# Editing a nanobody against ribonuclease P protein component 2

The starting design is a nanobody that sits across a helix and a neighbouring loop of ribonuclease P protein component 2, using all three CDRs and some framework. Every structure and outcome here comes from computation, not measurement.

Target: MRQVSSMEDKPKTLPASLRAKRRYIIFEVVSEKPIDYIELVGAIWRSFLDFLGELKTSELNFWLIKNLYDPKTQRGIIRCSPDQVEYVRAALSLIDQIGETRALIKVNSVTGTIKSAKKKYLGFTDLTDFEK

Starting design: EVQLVESGGGLVKPGGSLRLSCAASGFTISSYQMFWFRQAPGKEREFVSAIGTEGDTMYADSVKGRFTISRDNAKNSLYLQMNSLRAEDTAVYYCVTVHMSRRDVREYWGQGTLVTVSS

A model of the two together, with the target as the first chain:
Amino acid sequence: MRQVSSMEDKPKTLPASLRAKRRYIIFEVVSEKPIDYIELVGAIWRSFLDFLGELKTSELNFWLIKNLYDPKTQRGIIRCSPDQVEYVRAALSLIDQIGETRALIKVNSVTGTIKSAKKKYLGFTDLTDFEK
Amino acid sequence: EVQLVESGGGLVKPGGSLRLSCAASGFTISSYQMFWFRQAPGKEREFVSAIGTEGDTMYADSVKGRFTISRDNAKNSLYLQMNSLRAEDTAVYYCVTVHMSRRDVREYWGQGTLVTVSS
Repeated sequence: MRQVSSMEDKPKTLPASLRAKRRYIIFEVVSEKPIDYIELVGAIWRSFLDFLGELKTSELNFWLIKNLYDPKTQRGIIRCSPDQVEYVRAALSLIDQIGETRALIKVNSVTGTIKSAKKKYLGFTDLTDFEK
Repeated sequence: EVQLVESGGGLVKPGGSLRLSCAASGFTISSYQMFWFRQAPGKEREFVSAIGTEGDTMYADSVKGRFTISRDNAKNSLYLQMNSLRAEDTAVYYCVTVHMSRRDVREYWGQGTLVTVSS
């Protein structure tokens, strides 16, 4: 159980060991029509509620990283804790419609750092960046 | 019932600053991801900023370095500090969350507050 303390006036910076306990799920939305960011956030929460029920869903802490969600390719990265990866993967696999649009979500990989996630899925490397 | 009420919009000259507020009721703001979106006349709604339950923040590239999202959990309120305002920032600004109830997940949008940046 995470202690919620917004009243700790000076919230502690997470220790490096706790920050190293993040997982990044690289995914792609395959759909008949474009799915925007807030629709996707809502669809994922809906899938959690349907799959896990109210209590477990309230304990989930996932973060759809907006700056890494490309609406043209519909590729993105979700951050969550290591113990929640399998719940998130399962919930994503159950999505077959977002709003009125048929959609599915393919999980391509899971990494332990955001840098690995960017390199692995988005194709971003120094070797391919010869143009300036 | 979940409600989001924005305030703090107004007319400001380029280079000026405004601070938007969003008072939330019917839920505990610290338990949800909170968002600012904006909509300029004739344009689609655009993501501006977000703050997560752990305090992590995200910003659209167009506002990064100029805008700061924050919240005050004791007042159950979300804020957007907007500095170095430009004409392109003219829009209605919305406080947004995706809220989960017992049997439903819904997007909640405030009614918006107008920010006009004009000389």

Numbering is sequential along each chain, not by antibody convention. CDR3 lies along the target's helix from Ile38 to Leu49, while CDR1 and CDR2 meet the loop around Trp63. Each variant is built from and compared with the incumbent, the best design so far.

## Asp56 to Gln, Asp104 to Ile

What happens with glutamine in place of the binder's Asp56 and isoleucine in place of Asp104?

Prediction: The variant ranks far lower. The aspartates form salt bridges with target Arg79 and Arg46, respectively. Neither replacement is charged, and no reliable pose emerges.

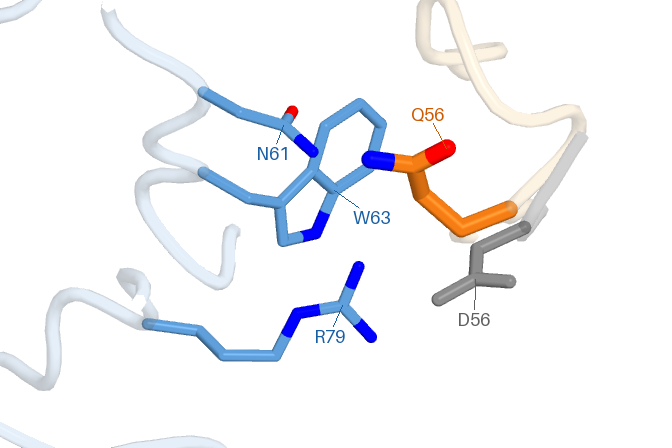
Asp56 to Gln near target Asn61, Trp63 and Arg79, with the old side chain gray, the new orange and the target blue. Only one of the repeated predictions is pictured each time, with dashes for its possible hydrogen bonds; the text follows the consensus of the predictions, so the two can differ.

## Asp104 to Arg, Val105 to Ile

What about arginine in place of Asp104 and isoleucine in place of Val105?

Prediction: The pair is strongly deleterious, leaving the pose uncertain. Arginine may repel target Arg46, and isoleucine may crowd valine's site against target Gly42, Trp45 and Arg46.

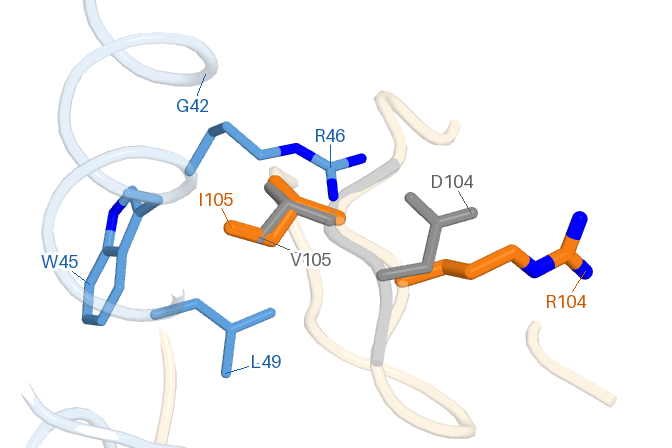
Arg104 and Ile105 near target Gly42, Trp45 and Arg46.

## Gly52 to Asn

How does asparagine fare in place of Gly52?

Prediction: It ranks higher and becomes the incumbent. This CDR2 glycine only grazes target Trp63, whereas asparagine rests against it, plausibly covering more of the ring.

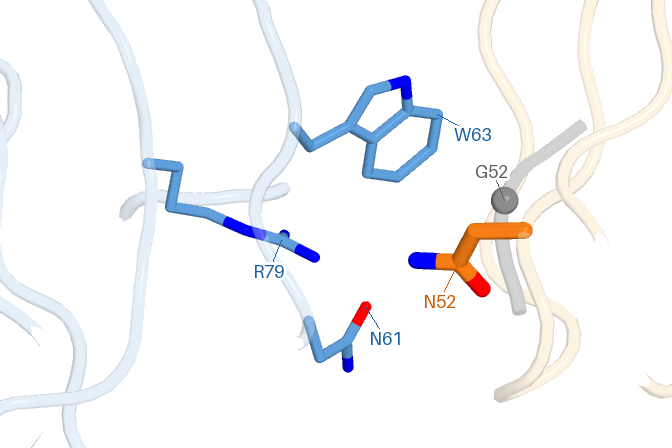
Asn52 near target Asn61, Trp63 and Arg79.

## Val96 to Trp

What does tryptophan do in place of Val96?

Prediction: The design ranks much lower and cannot be placed with confidence. Valine meets target Ile38 at the base of CDR3, where an indole probably lacks room.

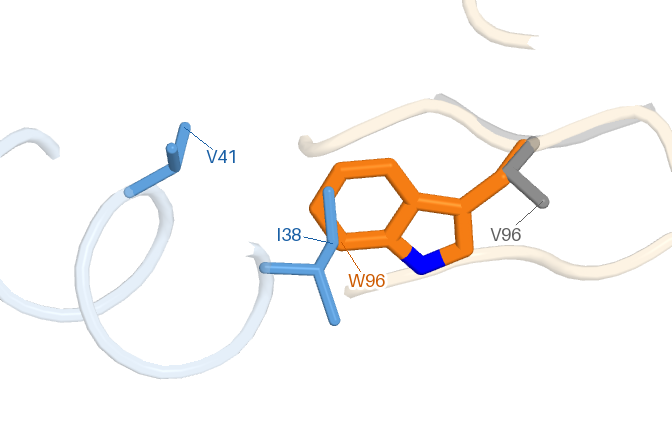
Trp96, overlaid on the incumbent's pose, near target Ile38 and Val41.

## Asp56 to Glu, Thr57 to Met

What follows from glutamate in place of Asp56 and methionine in place of Thr57?

Prediction: The edits are neutral and are not kept. Glutamate loses contact with target Trp63 but preserves the incumbent's salt bridges to Arg22 and Arg79. Binder position 57 goes from marginal contact to nothing steady.

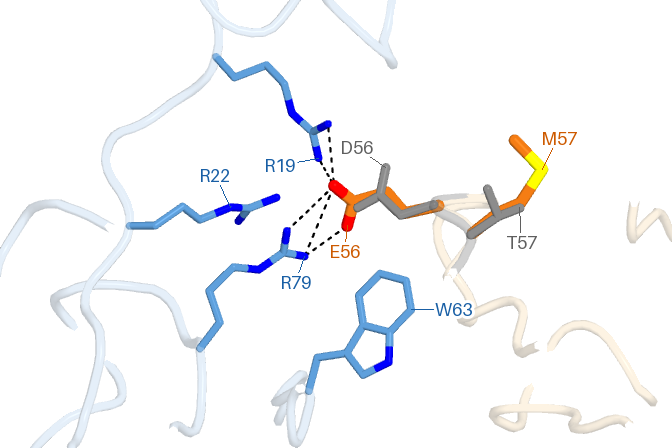
Glu56 and Met57 near target Arg22, Trp63 and Arg79.

## Met100 to Val

How does valine compare in place of Met100?

Prediction: It ranks about level, so the incumbent stays. This CDR3 position trades contact with target Thr57 for Trp45, apparently an even exchange.

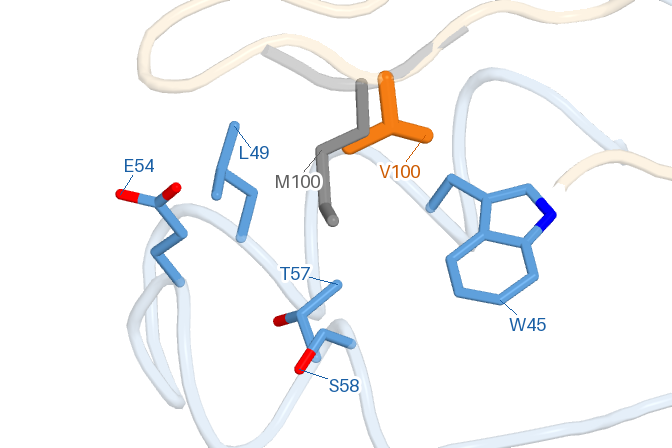
Val100 near target Trp45, Leu49 and Thr57.

## Glu54 to Trp, Met100 to Ser

What about tryptophan in place of the binder's Glu54 and serine in place of Met100?

Prediction: The variant ranks lower, and its pose shifts. Tryptophan gives up the salt bridge to target Arg22, lying against Lys12 and Asn61 and hydrogen bonding to the backbone of Glu59 and Leu60. Serine loses target Thr57 and hardly reaches Leu49. The new contacts seem not to repay the losses.

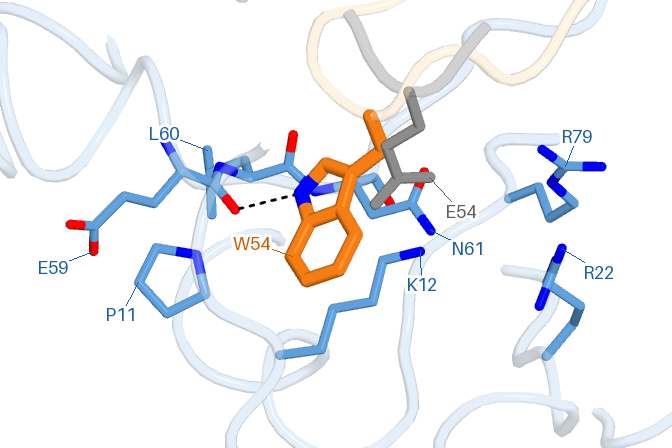
Trp54 near target Lys12, Arg22 and Asn61.

## Met100 to Val, Glu107 to Ile

What happens with valine in place of Met100 and isoleucine in place of Glu107?

Prediction: The pair is strongly beneficial, and both edits carry forward. Valine leaves target Thr57 for Trp45 and Leu49, while isoleucine keeps the contact with target Ile38. Binder Val98 trades target Gly42 for Trp45, and binder Arg102 gains a salt bridge to target Glu54. Since Val100 alone is neutral, the gain probably comes from giving Ile38 a nonpolar neighbour, perhaps with valine's help.

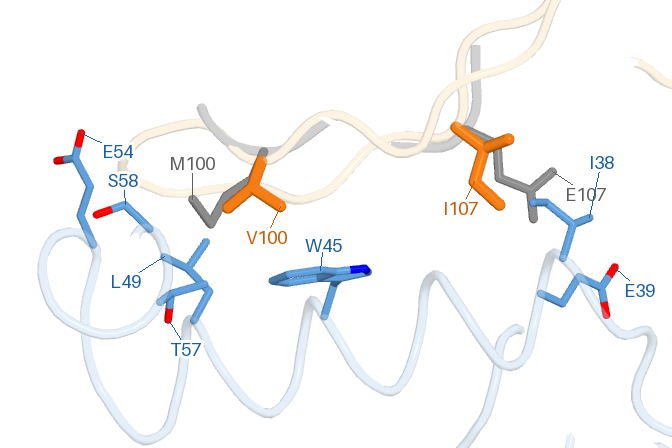
Val100 and Ile107 near target Ile38, Glu39, Trp45 and Leu49.

## Asn52 to Gly, Met58 to Glu

What comes of glycine in place of Asn52 and glutamate in place of Met58?

Prediction: This variant ranks higher and takes over as incumbent. Glutamate retains methionine's packing against target Trp63 and Ile65, adding hydrogen bonds to Trp63, Asn67 and the backbone of Lys66 and Asn67. That network may outweigh glycine's fainter contact with Trp63 and polar contacts lost elsewhere, though the edits are not separated here.

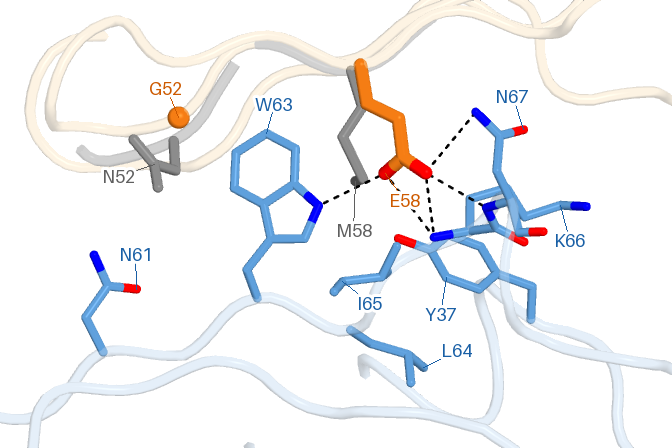
Gly52 and Glu58 near target Trp63, Ile65, Lys66 and Asn67.

## Asp56 to Ala, Val98 to Ser

How about alanine in place of Asp56 and serine in place of Val98?

Prediction: Together they are highly deleterious, with no dependable pose. Alanine cannot bridge to target Arg79, and polar serine seems ill suited to valine's site on target Ile38, Val41, Gly42 and Trp45. Either could be responsible.

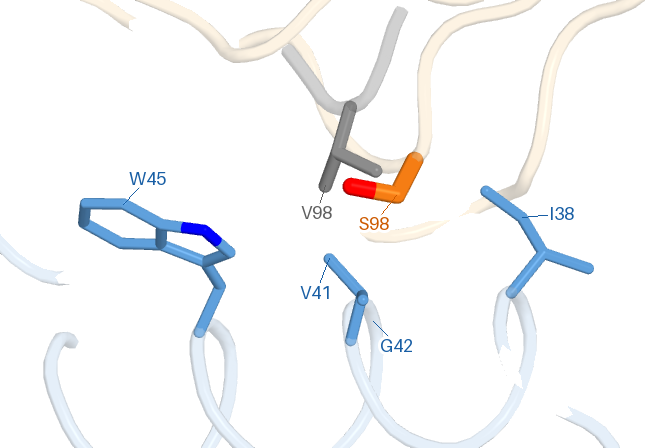
Ser98 near target Ile38, Val41, Gly42 and Trp45.

## Tyr59 to Asp, Arg102 to Ser

What results from aspartate in place of Tyr59 and serine in place of Arg102?

Prediction: The rank is essentially unchanged, and neither edit is kept. Position 59 hydrogen bonds to target Asn67 through its own backbone, with either side chain. Serine still touches target Glu54 without arginine's salt bridge, suggesting that bridge is dispensable.

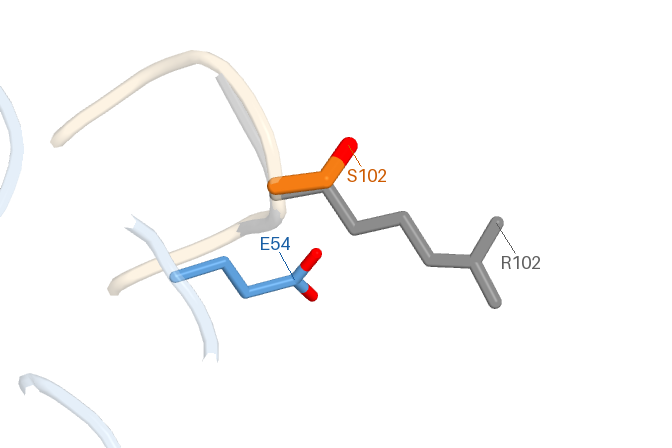
Ser102 near target Glu54.

## Ile107 to Lys

How does lysine fare in place of Ile107?

Prediction: It ranks far lower. Lysine still contacts target Ile38 and Glu39 and even adds a salt bridge to Glu39. However, binder Val98 loses target Ile38 and Trp45, and binder Val105 loses Leu49. The hydrophobic packing appears to matter more than the charge pair.

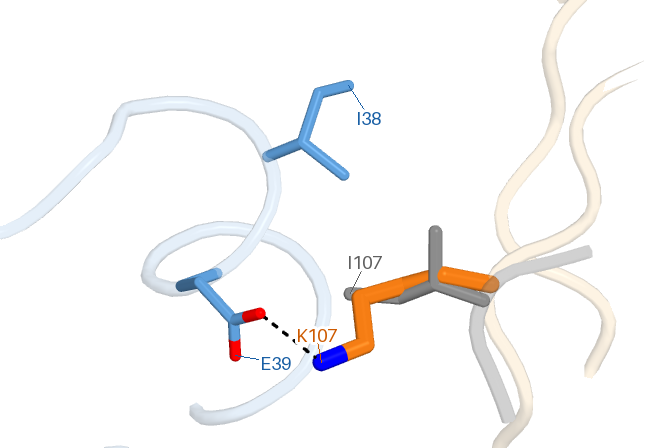
Lys107 near target Ile38 and Glu39.

## Asp56 to Ala, Glu58 to Gln

What happens with alanine in place of Asp56 and glutamine in place of Glu58?

Prediction: The combination is strongly deleterious. Alanine forfeits the salt bridge to target Arg79 and most contact with Trp63. Glutamine bonds to the target backbone at Leu64 and Lys66 but loses glutamate's hydrogen bonds to Trp63 and Asn67.

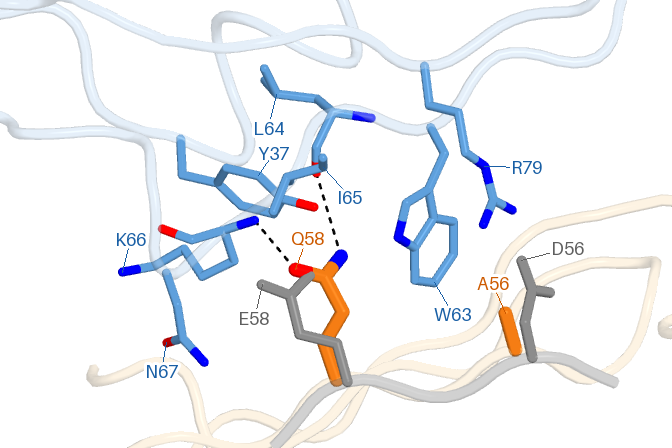
Ala56 and Gln58 near target Trp63, Lys66, Asn67 and Arg79.

## Gln33 to Asn, Gly52 to Asn

What does asparagine do in place of both Gln33 and Gly52?

Prediction: The design ranks much lower. Both asparagines lie against target Trp63, as Gln33 does, but binder Phe37, Asp56 and Val98 lose packing with target Ile38, Trp63 and Trp45, respectively. Asn52's earlier benefit casts suspicion on the shortened CDR1 side chain, although the surroundings have since changed.

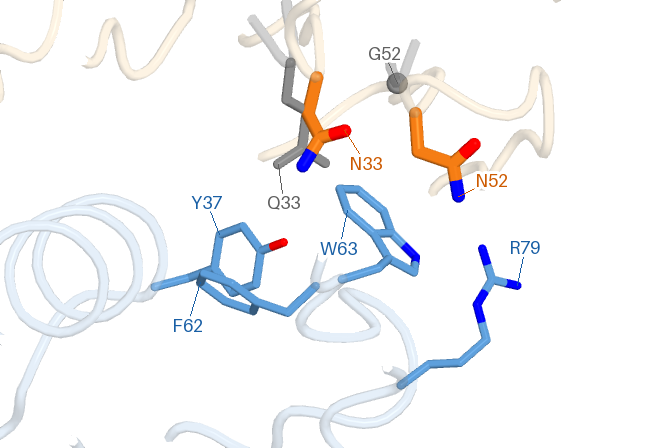
Asn33 and Asn52 near target Tyr37, Phe62 and Trp63.

## Glu58 to Gln

What about glutamine in place of Glu58, alone?

Prediction: This edit is highly deleterious by itself. The hydrogen bonds to target Trp63 and Asn67 again disappear, despite new ones elsewhere. The side chains are similar in size, so the loop probably favors a carboxylate, whose oxygens both accept hydrogen bonds.

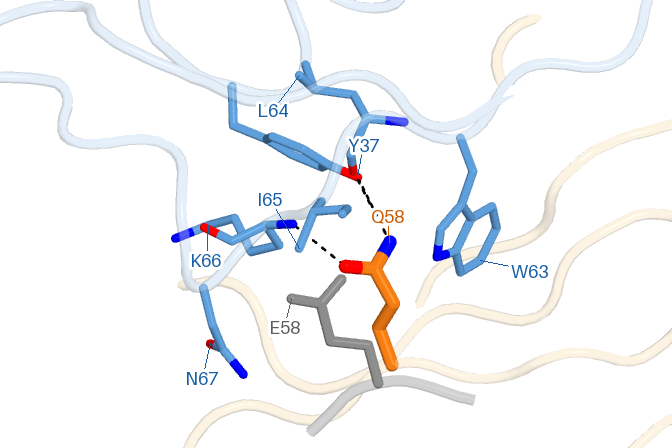
Gln58 near target Trp63, Leu64, Lys66 and Asn67.

## Val98 to Arg

How does arginine compare in place of Val98?

Prediction: It ranks far below the incumbent and finds no convincing pose. Valine nestles against target Ile38, Val41, Gly42 and Trp45, a site likely too tight and nonpolar for a long, charged residue.

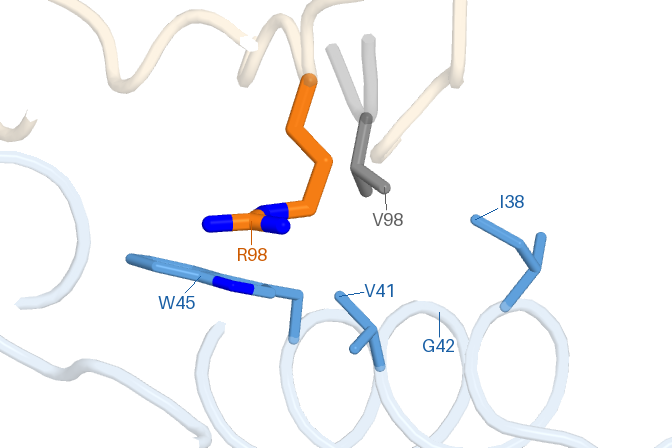
Arg98 near target Ile38, Val41, Gly42 and Trp45.

## Asp104 to Trp

What follows from tryptophan in place of Asp104?

Prediction: The edit is neutral and is not adopted. Tryptophan loses the salt bridge to target Arg46 and only brushes Arg46 and Leu49. Losing that bridge alone is therefore unlikely to explain the earlier drops involving position 104.

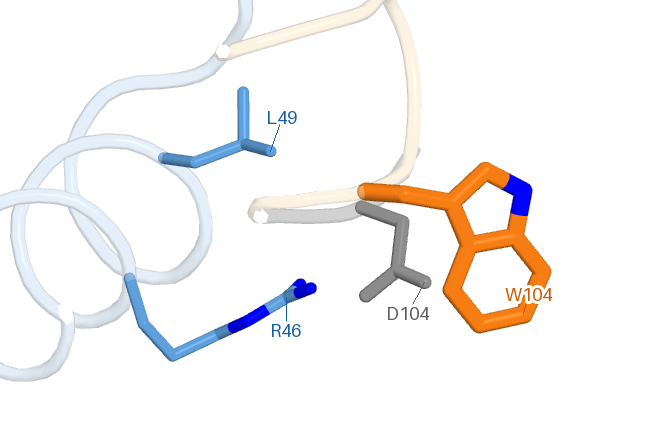
Trp104 near target Arg46 and Leu49.

## What does this target want from a binder?

The best design carries Glu58, Val100 and Ile107. It ranks far higher than the start, with a confidently predicted interface.

Final design: EVQLVESGGGLVKPGGSLRLSCAASGFTISSYQMFWFRQAPGKEREFVSAIGTEGDTEYADSVKGRFTISRDNAKNSLYLQMNSLRAEDTAVYYCVTVHVSRRDVRIYWGQGTLVTVSS

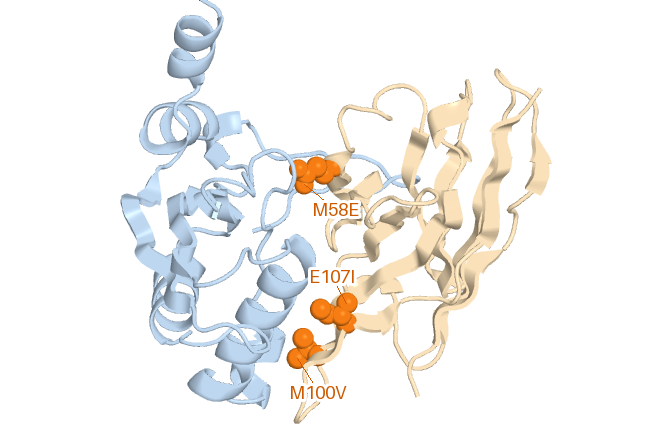
The final complex, with the target pale blue, the binder pale orange and side chains that differ from the start as orange spheres.

Along the target helix, the predictions favor compact hydrophobic side chains: valines at binder positions 96 and 98 and isoleucine at 107, all around target Ile38, with Val100 and Val105 covering target Trp45. At the target loop, they favor glutamate at binder position 58, bonding to Trp63, Asn67 and nearby backbone. Keeping binder Gln33 and the acids at 54 and 56, which face target Arg22 and Arg79, also looks prudent, though that evidence comes from paired edits.

The predictions argue against great bulk at binder position 96, positive charge at 98 or 107, and glutamine at 58. Positions 59, 102 and 104 appear more tolerant, so a modelled salt bridge does not by itself mark a residue as essential.